# Substitutions in a nanobody against TrbM

The starting design is a 126-residue nanobody that rests its CDR2 and CDR3 loops, and part of its framework, against helices and loops of TrbM, a protein from Gammaproteobacteria. All structures and binding outcomes here are computed, not measured.

Target sequence: MKKTLLSTAFLCITASVSVPAQADNACKVVICLFGKMTGTSGGAGCHSAEKQFFSLNAFKKREHFNPAKTFALRQAFLGECIEADPATVSQVLSQFGRIRG

Starting nanobody: QVQLVESGGGLVQAGDSLRLSCAASGRSISTDNMGWFRQALGKEREFVAVITARGGRTYYTDSVKGRFTISRDNAKNTVYLQMNSLKPEDTAVYYCARLPIFRSPGYSPGDPLVYWGQGTQVTVSS

A model of the two together, with the target as the first chain:
Amino acid sequence: MKKTLLSTAFLCITASVSVPAQADNACKVVICLFGKMTGTSGGAGCHSAEKQFFSLNAFKKREHFNPAKTFALRQAFLGECIEADPATVSQVLSQFGRIRG
Amino acid sequence: QVQLVESGGGLVQAGDSLRLSCAASGRSISTDNMGWFRQALGKEREFVAVITARGGRTYYTDSVKGRFTISRDNAKNTVYLQMNSLKPEDTAVYYCARLPIFRSPGYSPGDPLVYWGQGTQVTVSS
């Protein structure tokens, strides 16, 4: 009778995970917002990407929207798309980075 | 100036496959970020797929992920869209485009922001 059953206890304390899905999401957001800015790639397929971007809002308190901090959050998020052209990212942030989502 | 010509569209049944081609001329697109977009009658043009110049990374809109594959053949100066498991909702004019969204050695100040092809019709009947 041969049985090898090895169900090792999962050690999640050291899980420093690279987040490829989040990086993919950031690049998808750049694609979608570039389209929104220029009218070239918007539409229903970009709804979730736009929602993710505009959900990044910073507040001092819940009632006090902070445009500068919101810009910084969104800039950091788009910066996860390493391949994005900095000029394109700057244009997207100029239009959408400070507006309450 | 780069010229983009799409081909491979047509009328097919739901569940069928098609492969679109986007042949470029006048300039190599091997260092360009390329994409496929589509526009259904009465709707906005929407992003379908993008392939980057560096690393060949690919990005897809949610409704086509897992069914469509963008690829590049630099020797033929051509970008492809393999469309599997087609649905009536995929009916649209499909456009190939050269995009300035990602870093590319082929982009320079003064380049047009986007080059578009003329489009190819894909019709999926139920």

Numbering is sequential along each chain, not by an antibody scheme. The nanobody's Phe47, Val50, Tyr59, Ile101 and Phe102 gather around TrbM's Ile31, while the CDR3 backbone hydrogen-bonds to the backbone of target Glu83 and Asp85. Binder Arg57 and Asp62 form salt bridges with target Glu83 and Lys28, respectively. Each trial makes substitutions in the best nanobody so far, called the parent.

## Ile101Gln

Is Ile101Gln predicted to make a better binder? No, a far worse one. In CDR3, Ile101 lies against target Ile31 and Phe34, and with glutamine no reliable binding pose emerges. A polar amide probably suits this hydrophobic patch poorly.

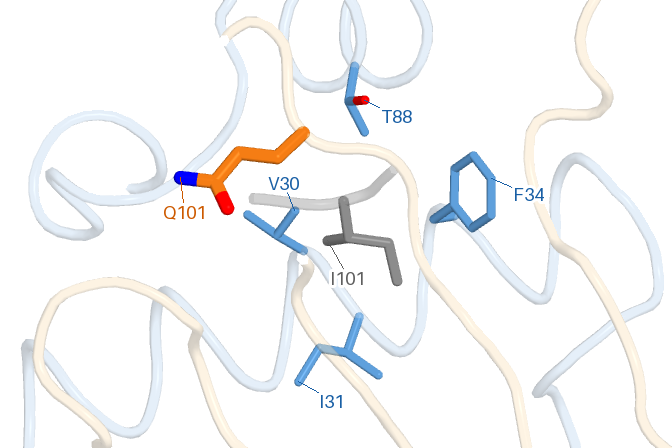
Ile101Gln overlaid on the parent's pose near target Ile31 and Phe34, with the old side chain gray, the new orange and target residues blue. Throughout, dashed lines are the polar contacts of just the one model drawn; the text goes by what most predictions agree on, which may be fewer bonds.

## Val50Ile/Arg54Ser/Tyr59Asn/Arg103Tyr

Is Val50Ile/Arg54Ser/Tyr59Asn/Arg103Tyr a predicted improvement on the parent? No, it is a large step backward. Arg54 has no steady contact, but Val50 and Tyr59 both meet target Ile31, and Arg103 hydrogen-bonds to target Ile82 and Glu83. The variant's placement is uncertain, and no single substitution can be blamed.

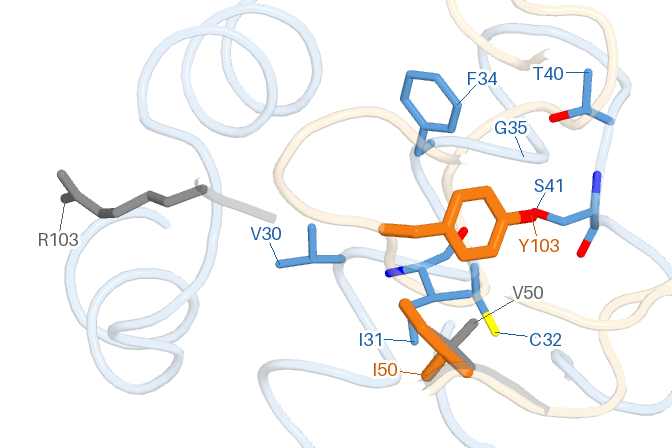
Arg103Tyr and Val50Ile overlaid on the parent's pose, with target Ile31, Phe34 and Thr40.

## Tyr59Arg

Is Tyr59Arg expected to bind more strongly? No, far more weakly. The CDR2 tyrosine spreads across target Asp24, Cys27 and Ile31, whereas the arginine variant finds no convincing fit. Despite the acidic neighbor, a positive charge apparently cannot replace the ring's packing.

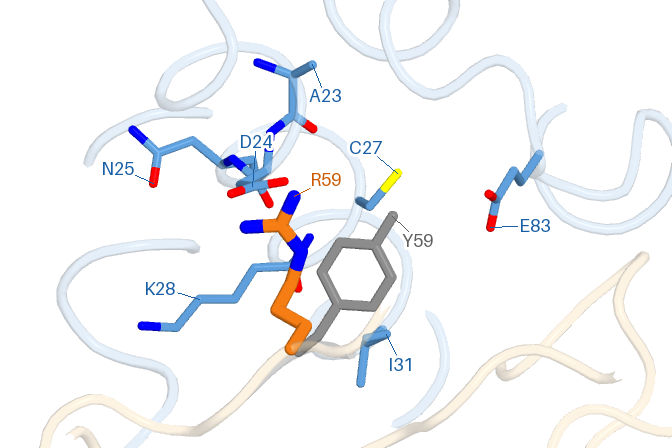
Tyr59Arg overlaid on the parent's pose near target Asp24, Cys27, Lys28 and Ile31.

## Phe102Gly

Does Phe102Gly give a better predicted binder? No, it is much worse. This CDR3 ring bridges target Cys27 and Ile31 in a helix and Cys81 and Glu83 in a loop. Glycine removes the side chain and loosens the backbone, either of which could explain why the complex no longer models reliably.

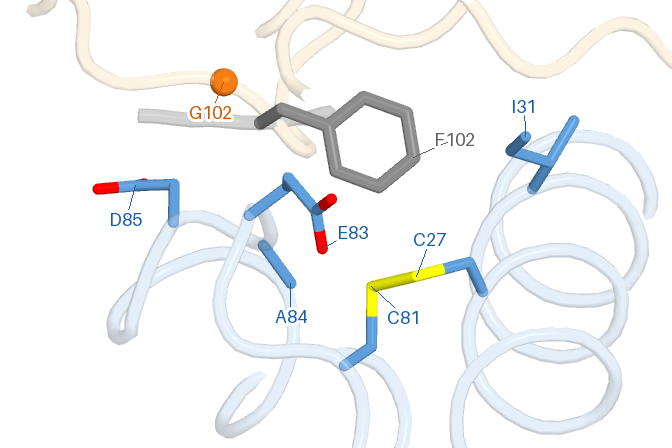
Phe102Gly with target Cys27, Ile31, Cys81 and Glu83.

## Arg103Lys

Is Arg103Lys predicted to improve on the parent? Yes, it is an improvement and is carried forward. Lysine keeps this CDR3 position's hydrogen bonds to the backbone of target Ile82 and Glu83, and its packing against Glu83 and Pro86 extends to Ala84. The slimmer positive side chain may fit this loop more neatly. Elsewhere, the backbone of binder Tyr60 gains a hydrogen bond to target Lys28, although binder Lys65 brings a like charge near that residue.

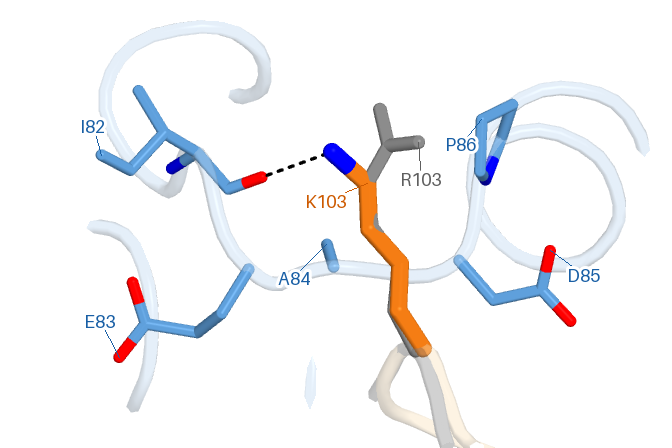
Arg103Lys beside target Ile82 through Pro86.

## Val50Met/Arg57Thr/Tyr59Met/Leu113Ser

Is Val50Met/Arg57Thr/Tyr59Met/Leu113Ser modelled as a stronger binder? No, as a far weaker one. In the parent, Arg57 forms salt bridges with target Asp24 and Glu83, Val50 and Tyr59 cover target Ile31, and Leu113 grazes target Phe34 and Thr38. The variant has no dependable pose. Losing both a charge and a ring from CDR2 is a plausible cause, but the effects cannot be separated.

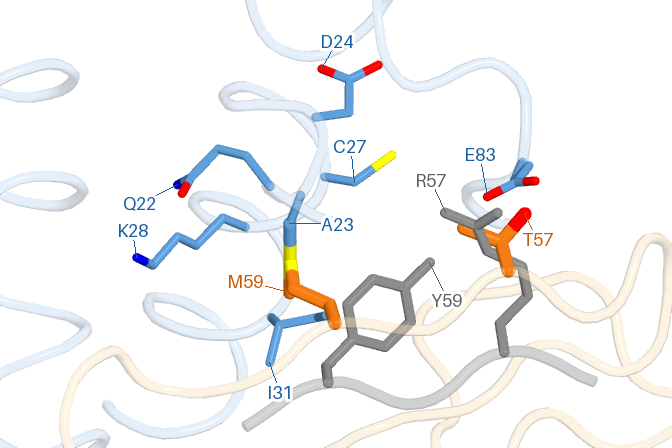
Tyr59Met and Arg57Thr with target Asp24, Cys27, Ile31 and Glu83.

## Thr58Ile

Is Thr58Ile predicted to be the better binder? No, it comes out worse. Neither residue at this CDR2 position steadily touches TrbM, and binder Phe47 even gains packing against target Cys46. The contacts do not explain the decline.

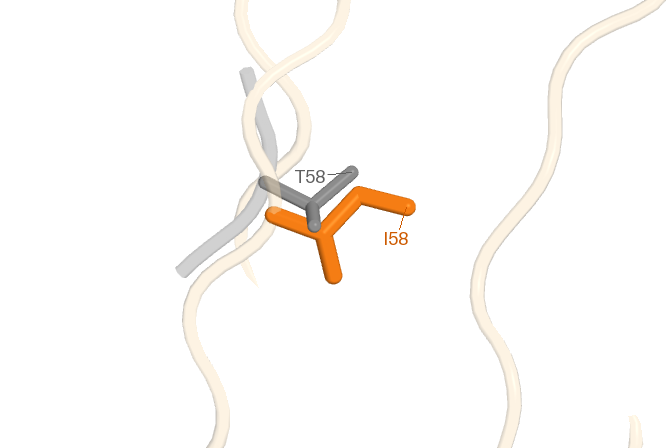
Thr58Ile, with no target residue close enough to draw.

## Val50Gly

Should we expect an improvement from Val50Gly? No, the prediction is a large step backward. Val50 in CDR2 touches target Ile31, and without its side chain the nanobody cannot be placed with confidence. Glycine probably leaves a gap in the hydrophobic cluster.

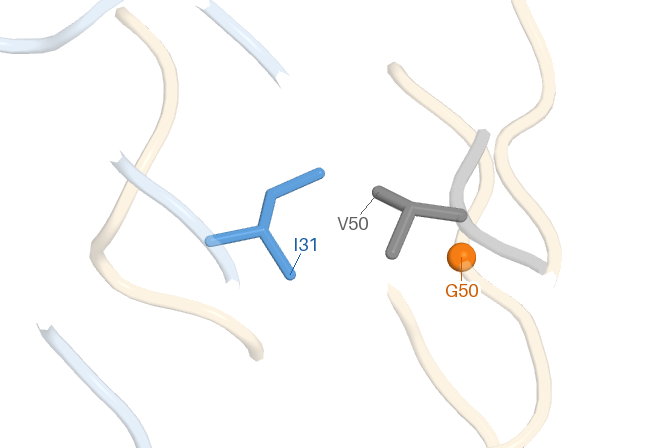
Val50Gly beside target Ile31.

## Pro100Val/Ile101Arg/Phe102Ile/Lys103Arg

Does Pro100Val/Ile101Arg/Phe102Ile/Lys103Arg strengthen predicted binding? No, it weakens it greatly. The parent's CDR3 stretch covers target Ile31 and Phe34 and hydrogen-bonds along the target loop around Glu83, while the rewritten one yields no trustworthy complex. A charge at binder position 101 and the missing ring at 102 are likely suspects, though neither is isolated here.

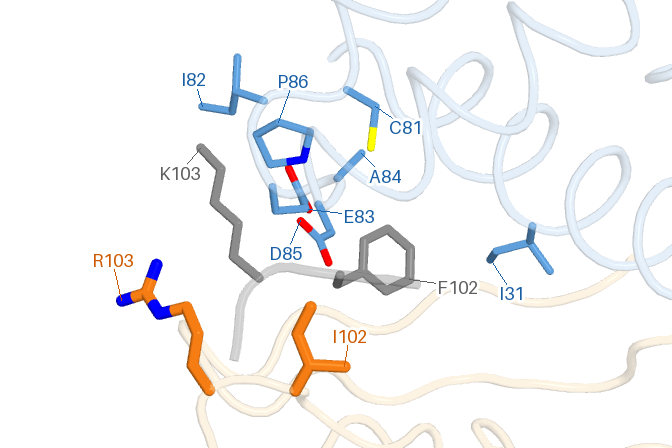
Lys103Arg and Phe102Ile overlaid on the parent's pose, with target Ile31 and Cys81 through Pro86.

## Lys103Asp

Is Lys103Asp computed to bind better? No, far worse. Lys103 runs along target Glu83, Ala84 and Pro86 and hydrogen-bonds to the Ile82 backbone, but aspartate leaves the binding mode unresolved. Its short, negative side chain probably cannot make that bond and may be repelled by target Glu83 and Asp85.

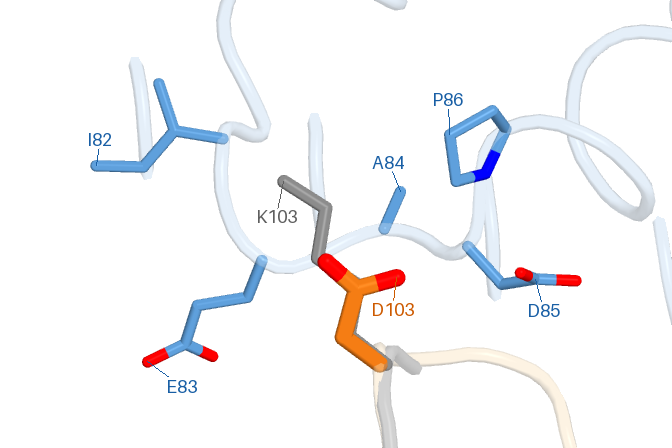
Lys103Asp with target Ile82, Glu83 and Asp85.

## Phe102Arg

Is Phe102Arg a predicted advance on the parent? No, it is a major setback. Phenylalanine nestles among target Cys27, Ile31, Cys81, Glu83 and Ala84, and arginine gives no credible arrangement. Burying a charge in this largely nonpolar spot probably costs more than pairing with target Glu83 could repay.

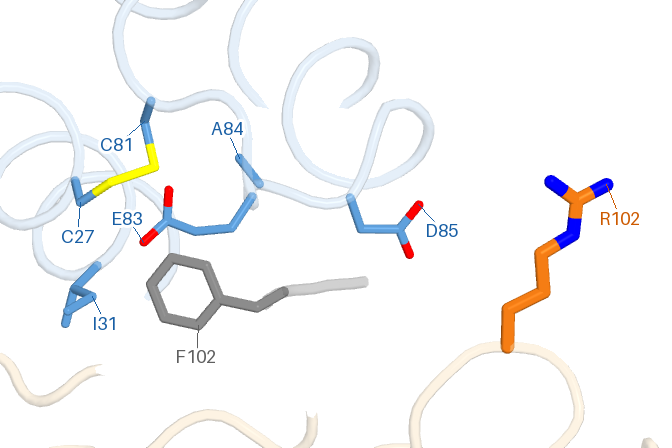
Phe102Arg overlaid on the parent's pose near target Cys27, Ile31, Cys81 and Glu83.

## Pro100Asn

Is Pro100Asn predicted to bind more strongly than the parent? Yes, and it becomes the new parent. Asparagine keeps the backbone hydrogen bond to target Thr88 but gives up proline's packing against target Phe34, while binder Val114 gains contact with target Thr38. Releasing proline's backbone constraint may let CDR3 settle more comfortably.

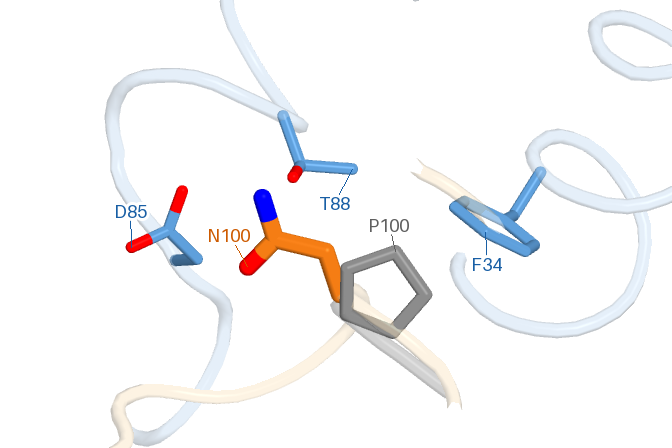
Pro100Asn with target Phe34, Asp85 and Thr88.

## Ser108Pro

Is Ser108Pro the better binder in the predictions? No, it is worse. Neither serine nor proline makes a steady target contact from this CDR3 position, so the contacts offer no explanation.

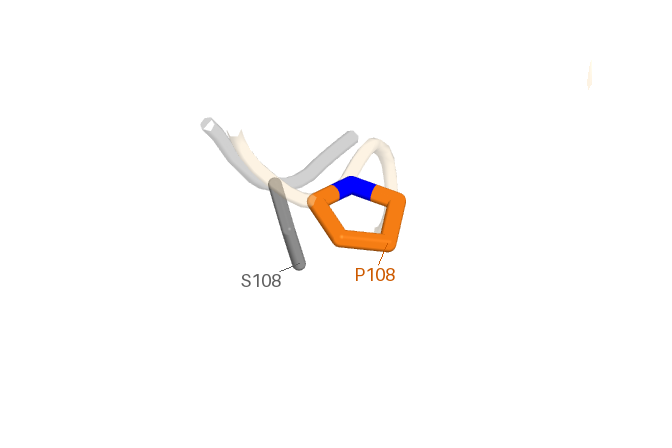
Ser108Pro, with no target residue near enough to show.

## Tyr59Ser

Is Tyr59Ser expected to improve on the parent? No, it falls far behind. In this parent, Tyr59 leans on target Cys27, Ile31 and Glu83 and hydrogen-bonds to the last. Serine keeps a hydroxyl but is probably too short to reach these partners, and the variant lacks a well-defined pose.

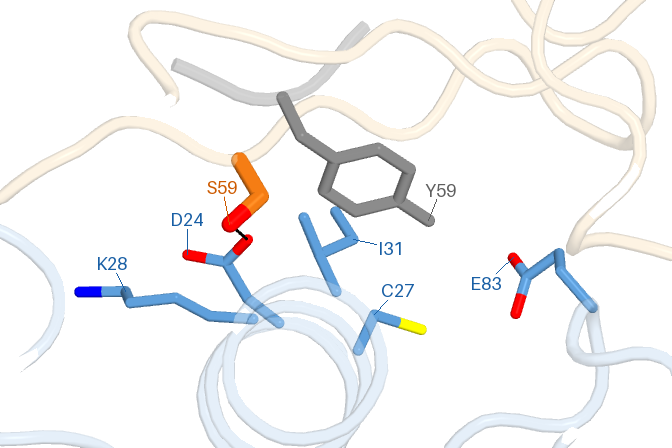
Tyr59Ser with target Cys27, Ile31 and Glu83.

## Ser104Arg/Tyr107Val/Ser108Pro/Asp111Pro

Is Ser104Arg/Tyr107Val/Ser108Pro/Asp111Pro a stronger predicted binder? Yes, and the whole set is carried forward. None of the replaced CDR3 residues steadily contacts TrbM. Arg104 and Val107 do not either, while Pro108 brushes target Asp85 and Pro111 just reaches target Gln91.

Other contacts shift. Binder Ile101 gains packing and a backbone hydrogen bond with target Thr88, and binder Arg45 trades packing against target Thr40 for a backbone hydrogen bond with target Gly42. Binder Phe37 and Glu44 lose contact with target Thr40 and Ser41, respectively. A reshaped loop may be reseating the nanobody, but no single substitution can take the credit. Ser108Pro hurts on its own, so its companions presumably alter or outweigh its effect.

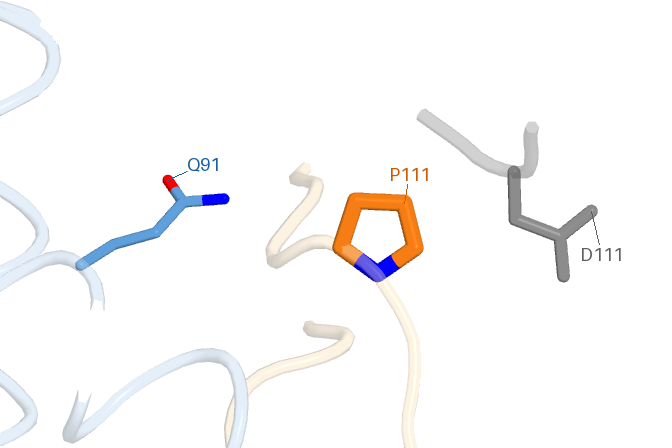
Asp111Pro near target Gln91, with the old binder laid onto the new pose.

## Phe102Asp

Is Phe102Asp predicted to bind better? No, far worse. The parent's ring still spans target Cys27, Ile31, Cys81, Glu83 and Ala84, and no reliable complex emerges with aspartate. It probably both underfills the site and repels target Glu83.

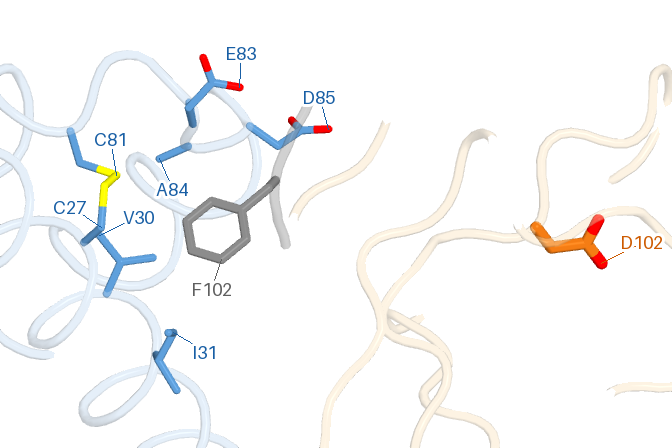
Phe102Asp overlaid on the parent's pose near target Cys27, Ile31, Cys81 and Glu83.

## The resulting design

The best design carries Pro100Asn/Arg103Lys/Ser104Arg/Tyr107Val/Ser108Pro/Asp111Pro, all in CDR3. It is predicted to bind far better than the start, and its interface is modelled with confidence.

Final nanobody: QVQLVESGGGLVQAGDSLRLSCAASGRSISTDNMGWFRQALGKEREFVAVITARGGRTYYTDSVKGRFTISRDNAKNTVYLQMNSLKPEDTAVYYCARLNIFKRPGVPPGPPLVYWGQGTQVTVSS

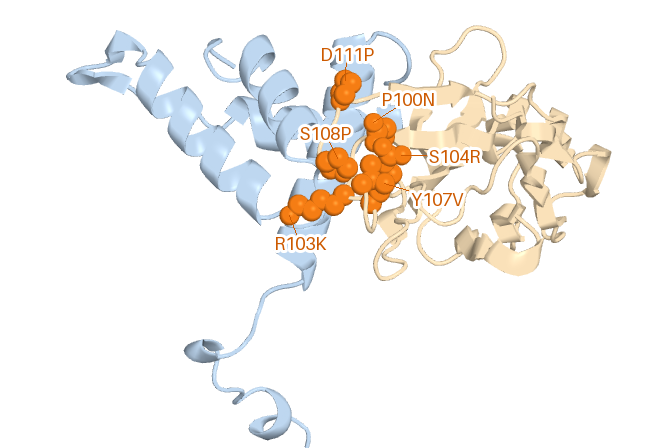
The final complex, with TrbM pale blue, the nanobody pale orange and side chains that differ from the start as orange spheres.

## What TrbM wants from a binder

The predictions favor a hydrophobic cluster around target Ile31: a compact valine at binder position 50, tyrosine at 59, a branched nonpolar isoleucine at 101 and phenylalanine at 102. Beside it, they favor backbone pairing with target Glu83 and Asp85, and a positive side chain at binder position 103, where lysine beats arginine. Binder Phe47 and the salt bridges from Arg57 and Asp62 appear in both the starting and final interfaces, though none is tested alone.

The predicted room for improvement lies in CDR3 around these anchors, with asparagine at 100 and combined substitutions between 104 and 111. The predictions argue against shrinking the cluster's side chains, swapping them for polar or charged ones, or placing an acid at 102 or 103. They also caution against treating positions without contacts as free to change, since Thr58Ile and Ser108Pro each weaken modelled binding on their own.